# Reshaping a minibinder against a DUF3991 protein

The target is a DUF3991 domain-containing protein from Gemmiger sp., and the sequence used may be just one domain of it. Its binding site spans helices, strands and loops, with hydrophobic side chains lying among charged ones.

Target sequence: MGKYQKNIEAARRITVMQYLETYHPGELVRKTDREYCTRTHDSLIITPANGFFHWFSHHVGGNNAIDYLTKVEGMDFVSAVRLLNEMTPVVVSFQPAKAAPAKLHEPRPFTLPTPDRNAEAVAAYLMHRGISPKVLRFCVNSKILYQTTRGSYRNCVFVGKDEHGVARCAFQRGCQGTFRGDVSGSQKQYGFLISAED

Starting binder, a helical protein of 87 residues: MELVNEFRDVYELMLYLALDGDSGAFRNFLFYIVSQLRKKLSKGKLSKEELEDIKESIEEFVEKLKSKGKDKYAEEFERAFKAVFGR

Computed backbone of the complex, before any changes:
């Protein structure tokens, strides 16, 4: 059994709730005495007693953070394991996480992920997908597109700004896989929303 | 003229987002564009010619989205601007 198998085993011990509390603070919302949902996907139900989750609208589920990252956030398996291994020394004490009782459906503060000093990986990623440098330069200069880092992985951040220049919502997409999702606390604007489950 | 060109730049990235299924990111850029348009309209900073150029760009992009099979995105894009123009 090599180092890779030990890394997988360590990552399997991390629950969805531990992952969300570390990387998406405020995403867990208490729905009932025994169930949580995510603020982004209210049909994604997490059961603290066993650590299972089920995303009813998409008919997927799992029992650990690897399953969540791959099935919900679209990250490839190797990348998910690597990300969770970067957490593992902090979360060694294991039990199925019981989130502290959260106030039901309370809005979470909106905080943009910290920008990296440059957007080189984001620009390379999007240029490879056919986006012209002129377009990327405009979006970065307007601060509606930027780069952030989660663990050792870089993400594109796509920001919605209101007419006063204030960021009200943001969406992330990984440069090294299929990770994507709303930033915690993103505000829905009446009449402009397309379902995130699309 | 400058605003419509900025919108067309954002449309290029929005098309990629629609094709890749990143509805959250698409929605955020739609919100940005609508907000910029509202800001310019409230300040009276758009000529009739600039406004017509923007309307034309919106119609062109709606048709582009439909031509790529992204009718849901096209409908939402179009609906966002109907509220702005009172249609």
């Amino acid at each position: 059994m090599g180092k890779y198998q030990k890394n997988i085993e360590a990552a399997r011990r991390i629950t969805v709730m531990q992952y969300l509390e570390t990387y998406h603070p405020g995403e867990l919302v208490r729905k009932t005495d025994r169930e949580y949902c995510t603020r982004t996907h209210d049909s994604l139900i997490i059961t603290p007693a066993n650590g299972f989750f089920h995303w009813f609208s998409h008919h997927v589920g799992g029992n650990n953070a690897i399953d969540y990252l791959t099935k919900v956030e679209g990250m490839d398996f190797v990348s998910a394991v690597r990300l969770l291994n970067e957490m593992t020394p902090v979360v060694v004490s294991f039990q199925p996480a019981k989130a502290a009782p959260a106030k039901l459906h309370e809005p979470r503060p909106f905080t943009l992920p910290t920008p990296d000093r440059n957007a080189e990986a984001v620009a390379a990623y999007l240029m490879h997908r056919g986006i012209s440098p002129k377009v990327l330069r405009f979006c970065v200069n307007s601060k509606i597109l930027y780069q952030t880092t989660r663990g050792s992985y870089r993400n594109c951040v796509f920001v919605g700004k209101d007419e006063h220049g204030v960021a009200r919502c943001a969406f992330q997409r990984g440069c090294q896989g299929t990770f994507r999702g709303d930033v915690s606390g993103s505000q829905k604007q009446y009449g402009f929303l397309i379902s995130a489950e699309d | 003229m400058e605003l419509v060109n900025e919108f067309r730049d954002v449309y290029e990235l929005m098309l990629y987002l629609a094709l890749d299924g990143d509805s959250g990111a698409f929605r955020n850029f739609l919100f940005y564009i609508v907000s910029q348009l509202r800001k310019k309209l409230s300040k009276g900073k758009l000529s009739k010619e600039e406004l017509e150029d923007i309307k034309e760009s919106i119609e062109e992009f709606v048709e582009k989205l439909k031509s790529k099979g992204k009718d849901k995105y096209a409908e939402e894009f179009e609906r966002a601007f109907k509220a702005v123009f009172g249609r």

All structures here are computed, so every effect on binding is a prediction and not a measurement. Each variant is compared with its parent, the best design so far, which stays in place unless a variant ranks better. Residues numbered above 100 are the target's; the others are the binder's unless stated otherwise.

## E12R + Y32N

Problem: Binder Glu12, in helix 1, hydrogen-bonds to the target's Ser132 backbone and touches Val135. Tyr32, in helix 2, rests against target Ile144. What do arginine and asparagine do here?

Solution: The variant ranks far worse. The binder shifts and Arg12 loses the hydrogen bond, while Asn32 bonds to the backbone of Val159 and Lys161. These new bonds may be poor compensation for an aromatic ring.

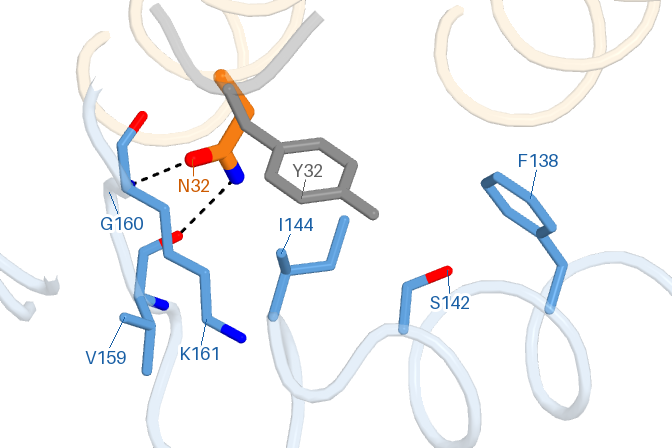
Y32N near target Ile144, Val159 and Lys161, with the old side chain gray, the new one orange and target residues blue. The close-ups each come from a single predicted structure, whose polar contacts are dashed; the description keeps to bonds found in a majority of the models.

## N28L + F31K

Problem: In helix 2, Asn28 bonds to the target's Phe158 backbone and touches Cys169, while Phe31 covers Gly160, Lys161, Asp162 and Arg168. How do leucine and lysine fare?

Solution: The calculation strongly disfavors them. In a shifted pose, Leu28 reaches Val159, Gly160, Cys169 and Phe171, but Lys31 finds no lasting partner. Its positive charge probably suits Lys161 and Arg168 poorly.

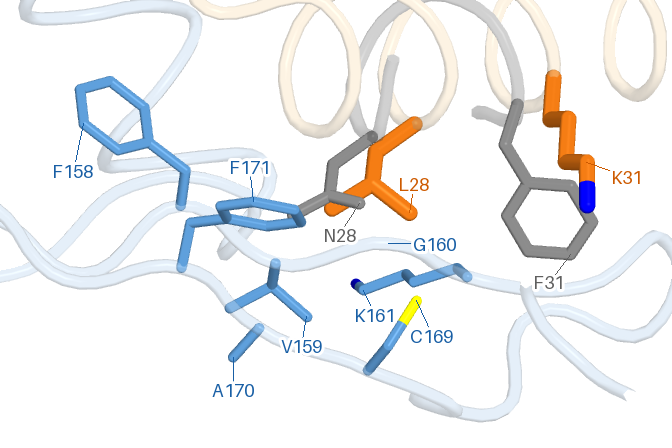
N28L + F31K near target Phe158, Lys161 and Cys169.

## L17K + E76Y

Problem: Leu17, in helix 1, meets target Phe158, and Glu76, in helix 4, meets Phe192. What follows from lysine and tyrosine?

Solution: A much weaker binder is expected, and it cannot be placed reliably. A charge against Phe158 is a plausible cause, although Tyr76 may contribute.

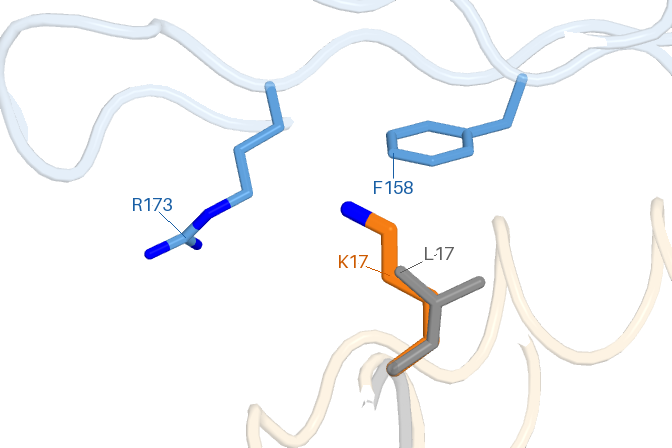
L17K overlaid on the parent's pose, near target Phe158 and Arg173.

## A25L + F31Q

Problem: Ala25, in helix 2, sits against target Phe158 and Phe171, and Phe31 lies over the Gly160 region. What if the first grows and the second turns polar?

Solution: The pair is predicted to be very harmful. The pose is uncertain, but leucine may crowd the target's rings, and glutamine lacks phenylalanine's broad nonpolar face.

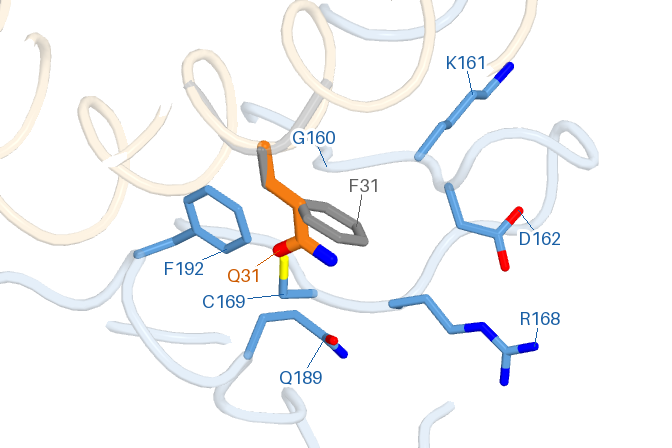
F31Q overlaid on the parent's pose, near target Gly160, Lys161 and Arg168.

## V10W + Y32D

Problem: Val10, in helix 1, touches target Phe138, and Tyr32 touches Ile144. How does the site receive tryptophan and aspartate?

Solution: They are predicted to destabilize the complex greatly, and no dependable pose emerges. Tryptophan could be too bulky, or aspartate too costly to strip of water beside Ile144.

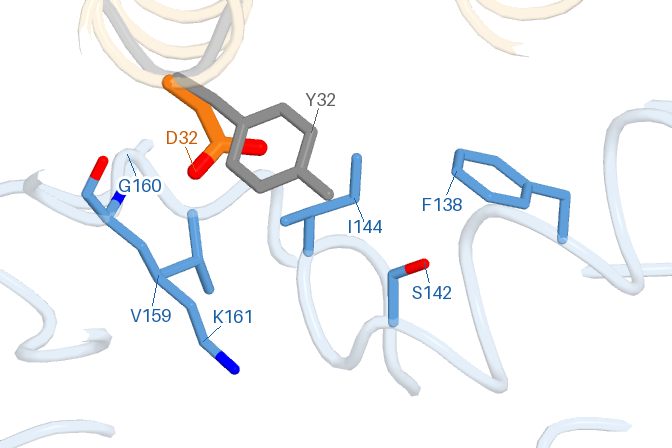
Y32D overlaid on the parent's pose, near target Phe138 and Ile144.

## D9K + F29L

Problem: Asp9, in helix 1, forms a salt bridge with target Lys134 and touches Val135. Phe29, in helix 2, contacts Ile144 and Phe158. What comes of reversing the charge and replacing the ring?

Solution: Together they are predicted to be harmless, with no gain. Lys9 lies along Lys134, Val135 and Phe138, Leu29 retains Ile144, and binder Leu13 picks up Cys139 and Phe158. The added packing may offset the losses.

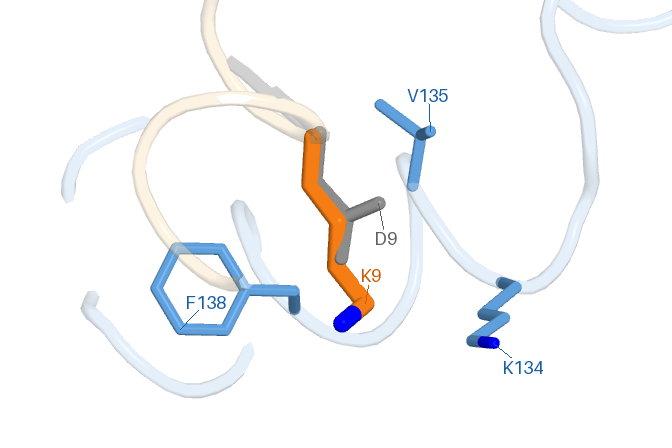
D9K near target Lys134, Val135 and Phe138.

## R79S + A80I

Problem: Neither Arg79 nor Ala80, in helix 4, consistently touches the target. Does changing them matter?

Solution: This variant ranks far worse. The new residues make no steady contact either, so contacts do not explain it. Isoleucine might disturb the binder's own fold.

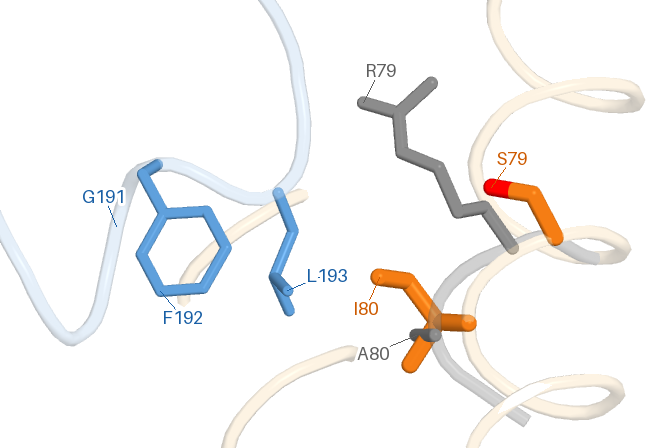
R79S + A80I with target Gly191, Phe192 and Leu193.

## D9K + E12Q

Problem: Asp9 pairs with target Lys134, and Glu12 bonds to Ser132. What happens when both acids go?

Solution: The calculation disfavors the change. Lys9 packs as before, while Gln12 keeps Val135 but loses the hydrogen bond. Since D9K is tolerated alongside F29L, suspicion falls on Gln12 or the combined change in charge.

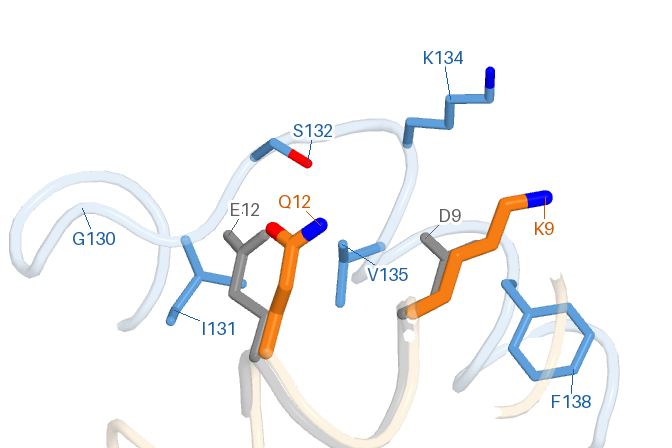
D9K + E12Q near target Ser132, Lys134 and Val135.

## E12G + Y73F

Problem: Glu12 contacts target Ser132 and Val135, whereas Tyr73, in helix 4, has no regular target partner. How do glycine and phenylalanine compare?

Solution: They rank far worse, leaving the binder's placement unresolved. Glycine may loosen helix 1, or the Tyr73 hydroxyl may matter within the binder.

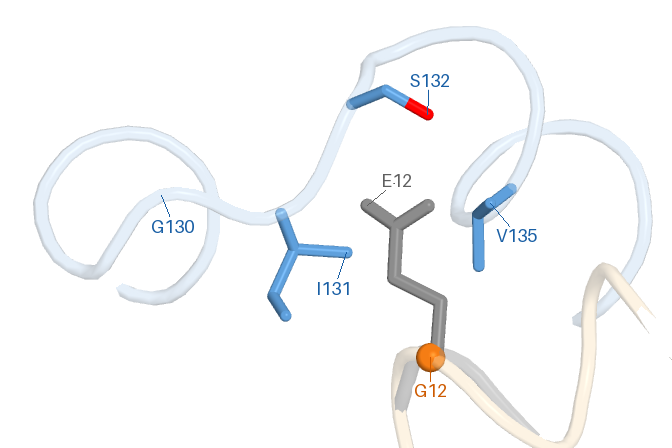
E12G overlaid on the parent's pose, near target Ser132 and Val135.

## F29V + Q36L

Problem: Phe29 spans target Ile144 and Phe158, while Gln36, further along helix 2, only grazes Asp162. What do valine and leucine bring?

Solution: The result is expected to be a much weaker binder. Val29 hardly reaches either partner, and Leu36 holds no contact. Valine is perhaps too short where leucine suffices.

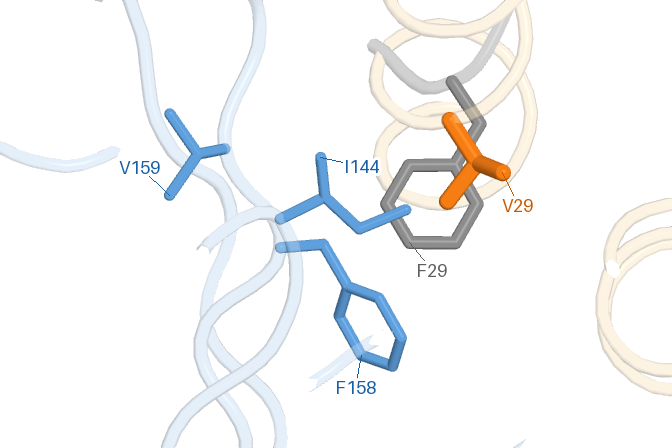
F29V near target Ile144 and Phe158.

## E6Q + N28A

Problem: Glu6, in helix 1, leans on target Phe138, and Asn28 bonds to the Phe158 backbone. What is the effect of neutralizing one and shortening the other?

Solution: The variant ranks better and becomes the parent. Gln6 keeps Phe138, Ala28 merely brushes the target's strands, and Phe29 gains Cys139. A small, helix-friendly alanine may seat more easily, or a neutral amide may suit Phe138; the two effects cannot be separated.

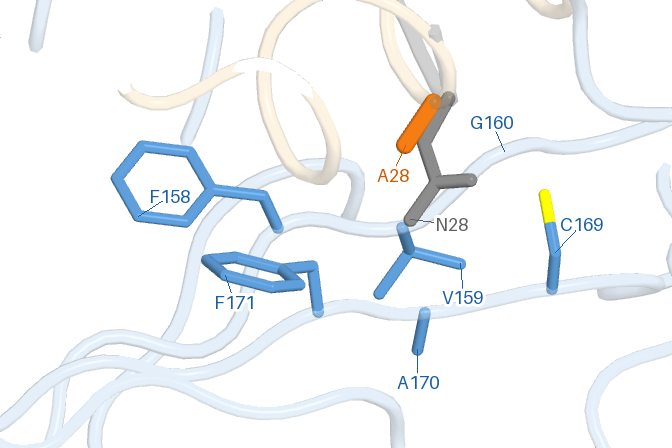
N28A near target Phe158, Gly160 and Cys169.

## G24E + A25E

Problem: Early in helix 2, Gly24 skims target Phe171, and Ala25 touches both Phe171 and Phe158. How do two glutamates fare?

Solution: They are predicted to destabilize the complex. Both contact Phe171, and Glu25 keeps Phe158, but binder Arg27, Leu30 and Glu76 lose Phe192. Larger, charged groups probably fit this aromatic patch poorly.

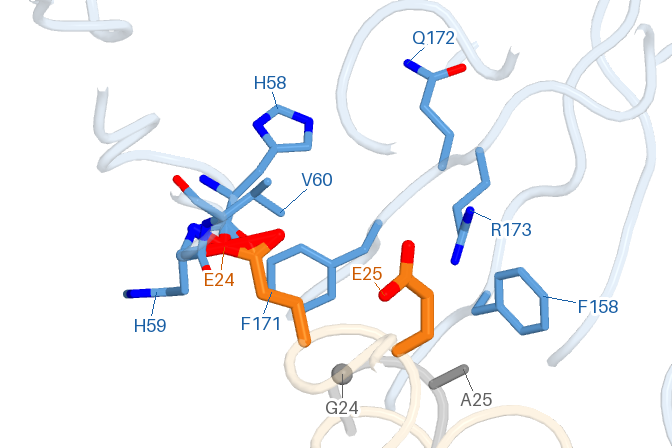
G24E + A25E near target Phe158, Phe171 and Arg173.

## Y16R + K39N

Problem: Tyr16, in helix 1, nestles among target Leu126, Arg129 and Ile131, hydrogen-bonding to Arg129. Lys39, in helix 2, touches Glu163. What changes with arginine and asparagine?

Solution: The ranking is about level. Arg16 bonds to the Arg129 backbone but brings like charges together, and Asn39 keeps Glu163. Binder Asp20 trades its salt bridges with Arg173 and Arg180 for one with Arg129, so gains and losses may cancel.

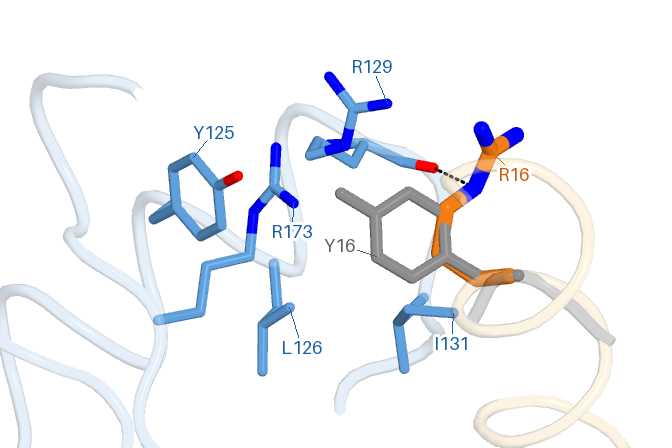
Y16R near target Leu126, Arg129 and Ile131.

## D9L + D20E

Problem: In helix 1, Asp9 pairs with target Lys134, and Asp20 with Arg173 and Arg180. What if the first becomes hydrophobic and the second longer?

Solution: The calculation favors this variant, making it the new parent. Leu9 lies against Lys134, Val135 and Phe138, while Glu20 bridges only to Arg173. Nonpolar packing at position 9 may outweigh a salt bridge, though either substitution could supply the gain.

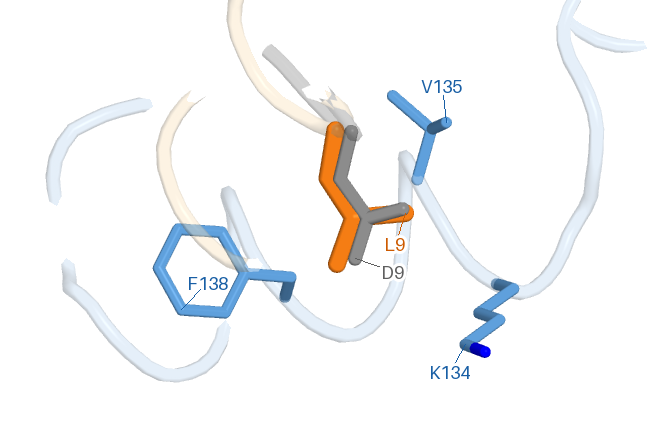
D9L near target Lys134, Val135 and Phe138.

## Y32F + K72F

Problem: Tyr32 rests on target Ile144, and Lys72, in helix 4, just reaches Asp198. What do two phenylalanines offer?

Solution: Predicted binding hardly changes. The pose moves, Phe32 keeps Ile144, and Phe72 meets the target's His54 and Phe56. The Tyr32 hydroxyl appears dispensable.

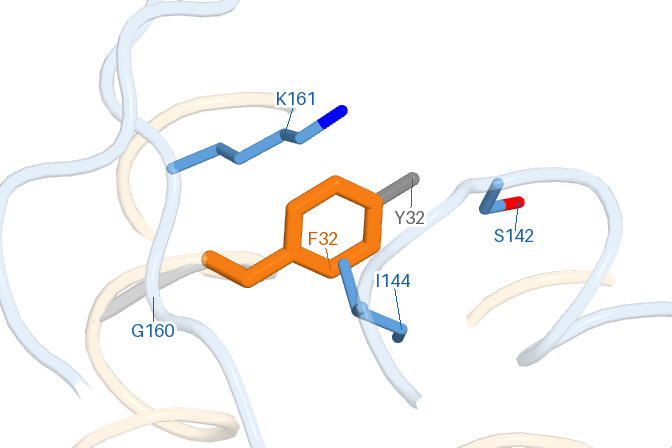
Y32F near target Ile144 and Lys161, with the parent overlaid on the new pose.

## S23A + F31L

Problem: Ser23, in helix 2, has no steady target partner, while Phe31 covers Gly160 through Asp162 and Arg168. How do alanine and leucine compare?

Solution: The pair is neither favored nor disfavored. Ala23 stays clear of the target, and Leu31 touches Gly160, Lys161 and Tyr190. Given the lysine and glutamine variants, position 31 seems to need hydrophobicity more than a ring.

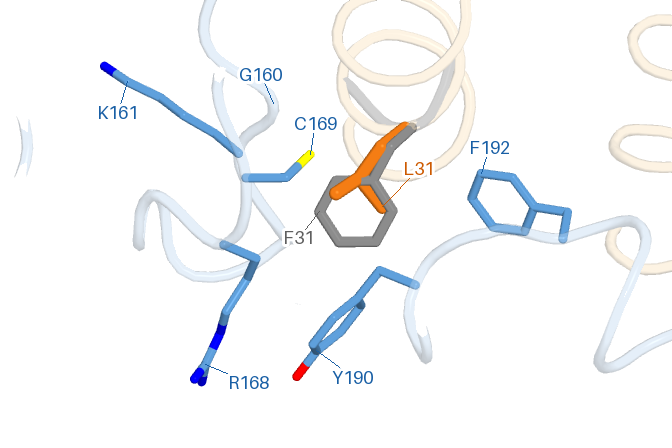
F31L near target Gly160, Lys161 and Tyr190, with the parent overlaid on the new pose.

## E12K + Y16F

Problem: Glu12 hydrogen-bonds to target Ser132, and Tyr16 to Arg129. What happens with lysine and phenylalanine?

Solution: The variant ranks alongside its parent. Both bonds disappear as the binder shifts, but both positions keep their packing and Leu13 gains Leu126. Neither bond looks essential in this parent.

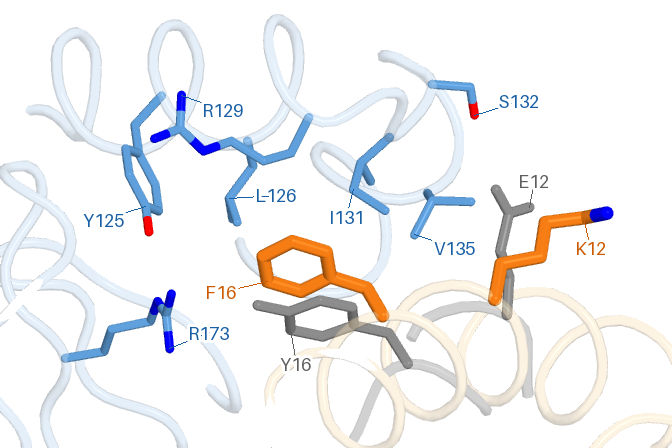
E12K + Y16F near target Leu126, Arg129 and Ser132.

## What the target wants

The best design carries E6Q + D9L + D20E + N28A and ranks far better than the start, with a confidently modelled interface.

Final sequence: MELVNQFRLVYELMLYLALEGDSGAFRAFLFYIVSQLRKKLSKGKLSKEELEDIKESIEEFVEKLKSKGKDKYAEEFERAFKAVFGR

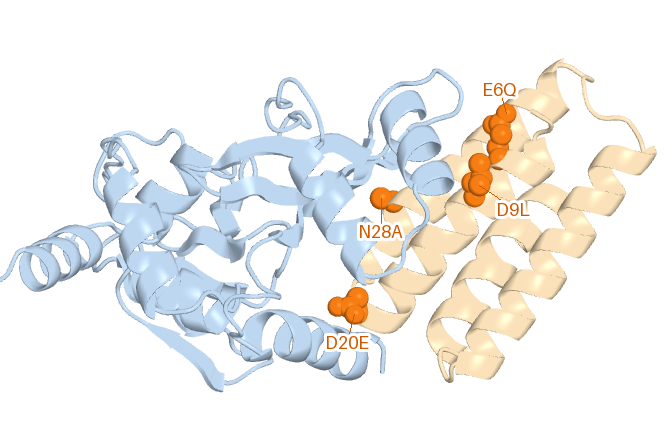
The final complex, with the target pale blue, the binder pale orange and the substituted side chains as orange spheres.

The predictions favor a mostly hydrophobic face across two helices. On helix 1, Gln6, Leu9 and Val10 gather around target Phe138, Leu13 and Tyr16 meet Ile131, and Leu17 meets Phe158. Two acids, Glu20 and the loop residue Asp22, pair with target Arg173.

On helix 2, the favored pattern is small residues at 25 and 28, against Phe158 and Phe171, phenylalanine or leucine at 29 and 31, and an aromatic ring at 32 beside Ile144. Ser35 adds a hydrogen bond to the Lys161 backbone.

Because substitutions come in pairs, lessons about single positions remain inferences. The calculation disfavors variants with charge at 17, 25, 31 or 32, polar amides at 31 or 32, extra bulk at 10, 25 or 80, valine at 29, or glycine at 12. Overall, it appears to reward well-fitted nonpolar packing more consistently than any one hydrogen bond or salt bridge.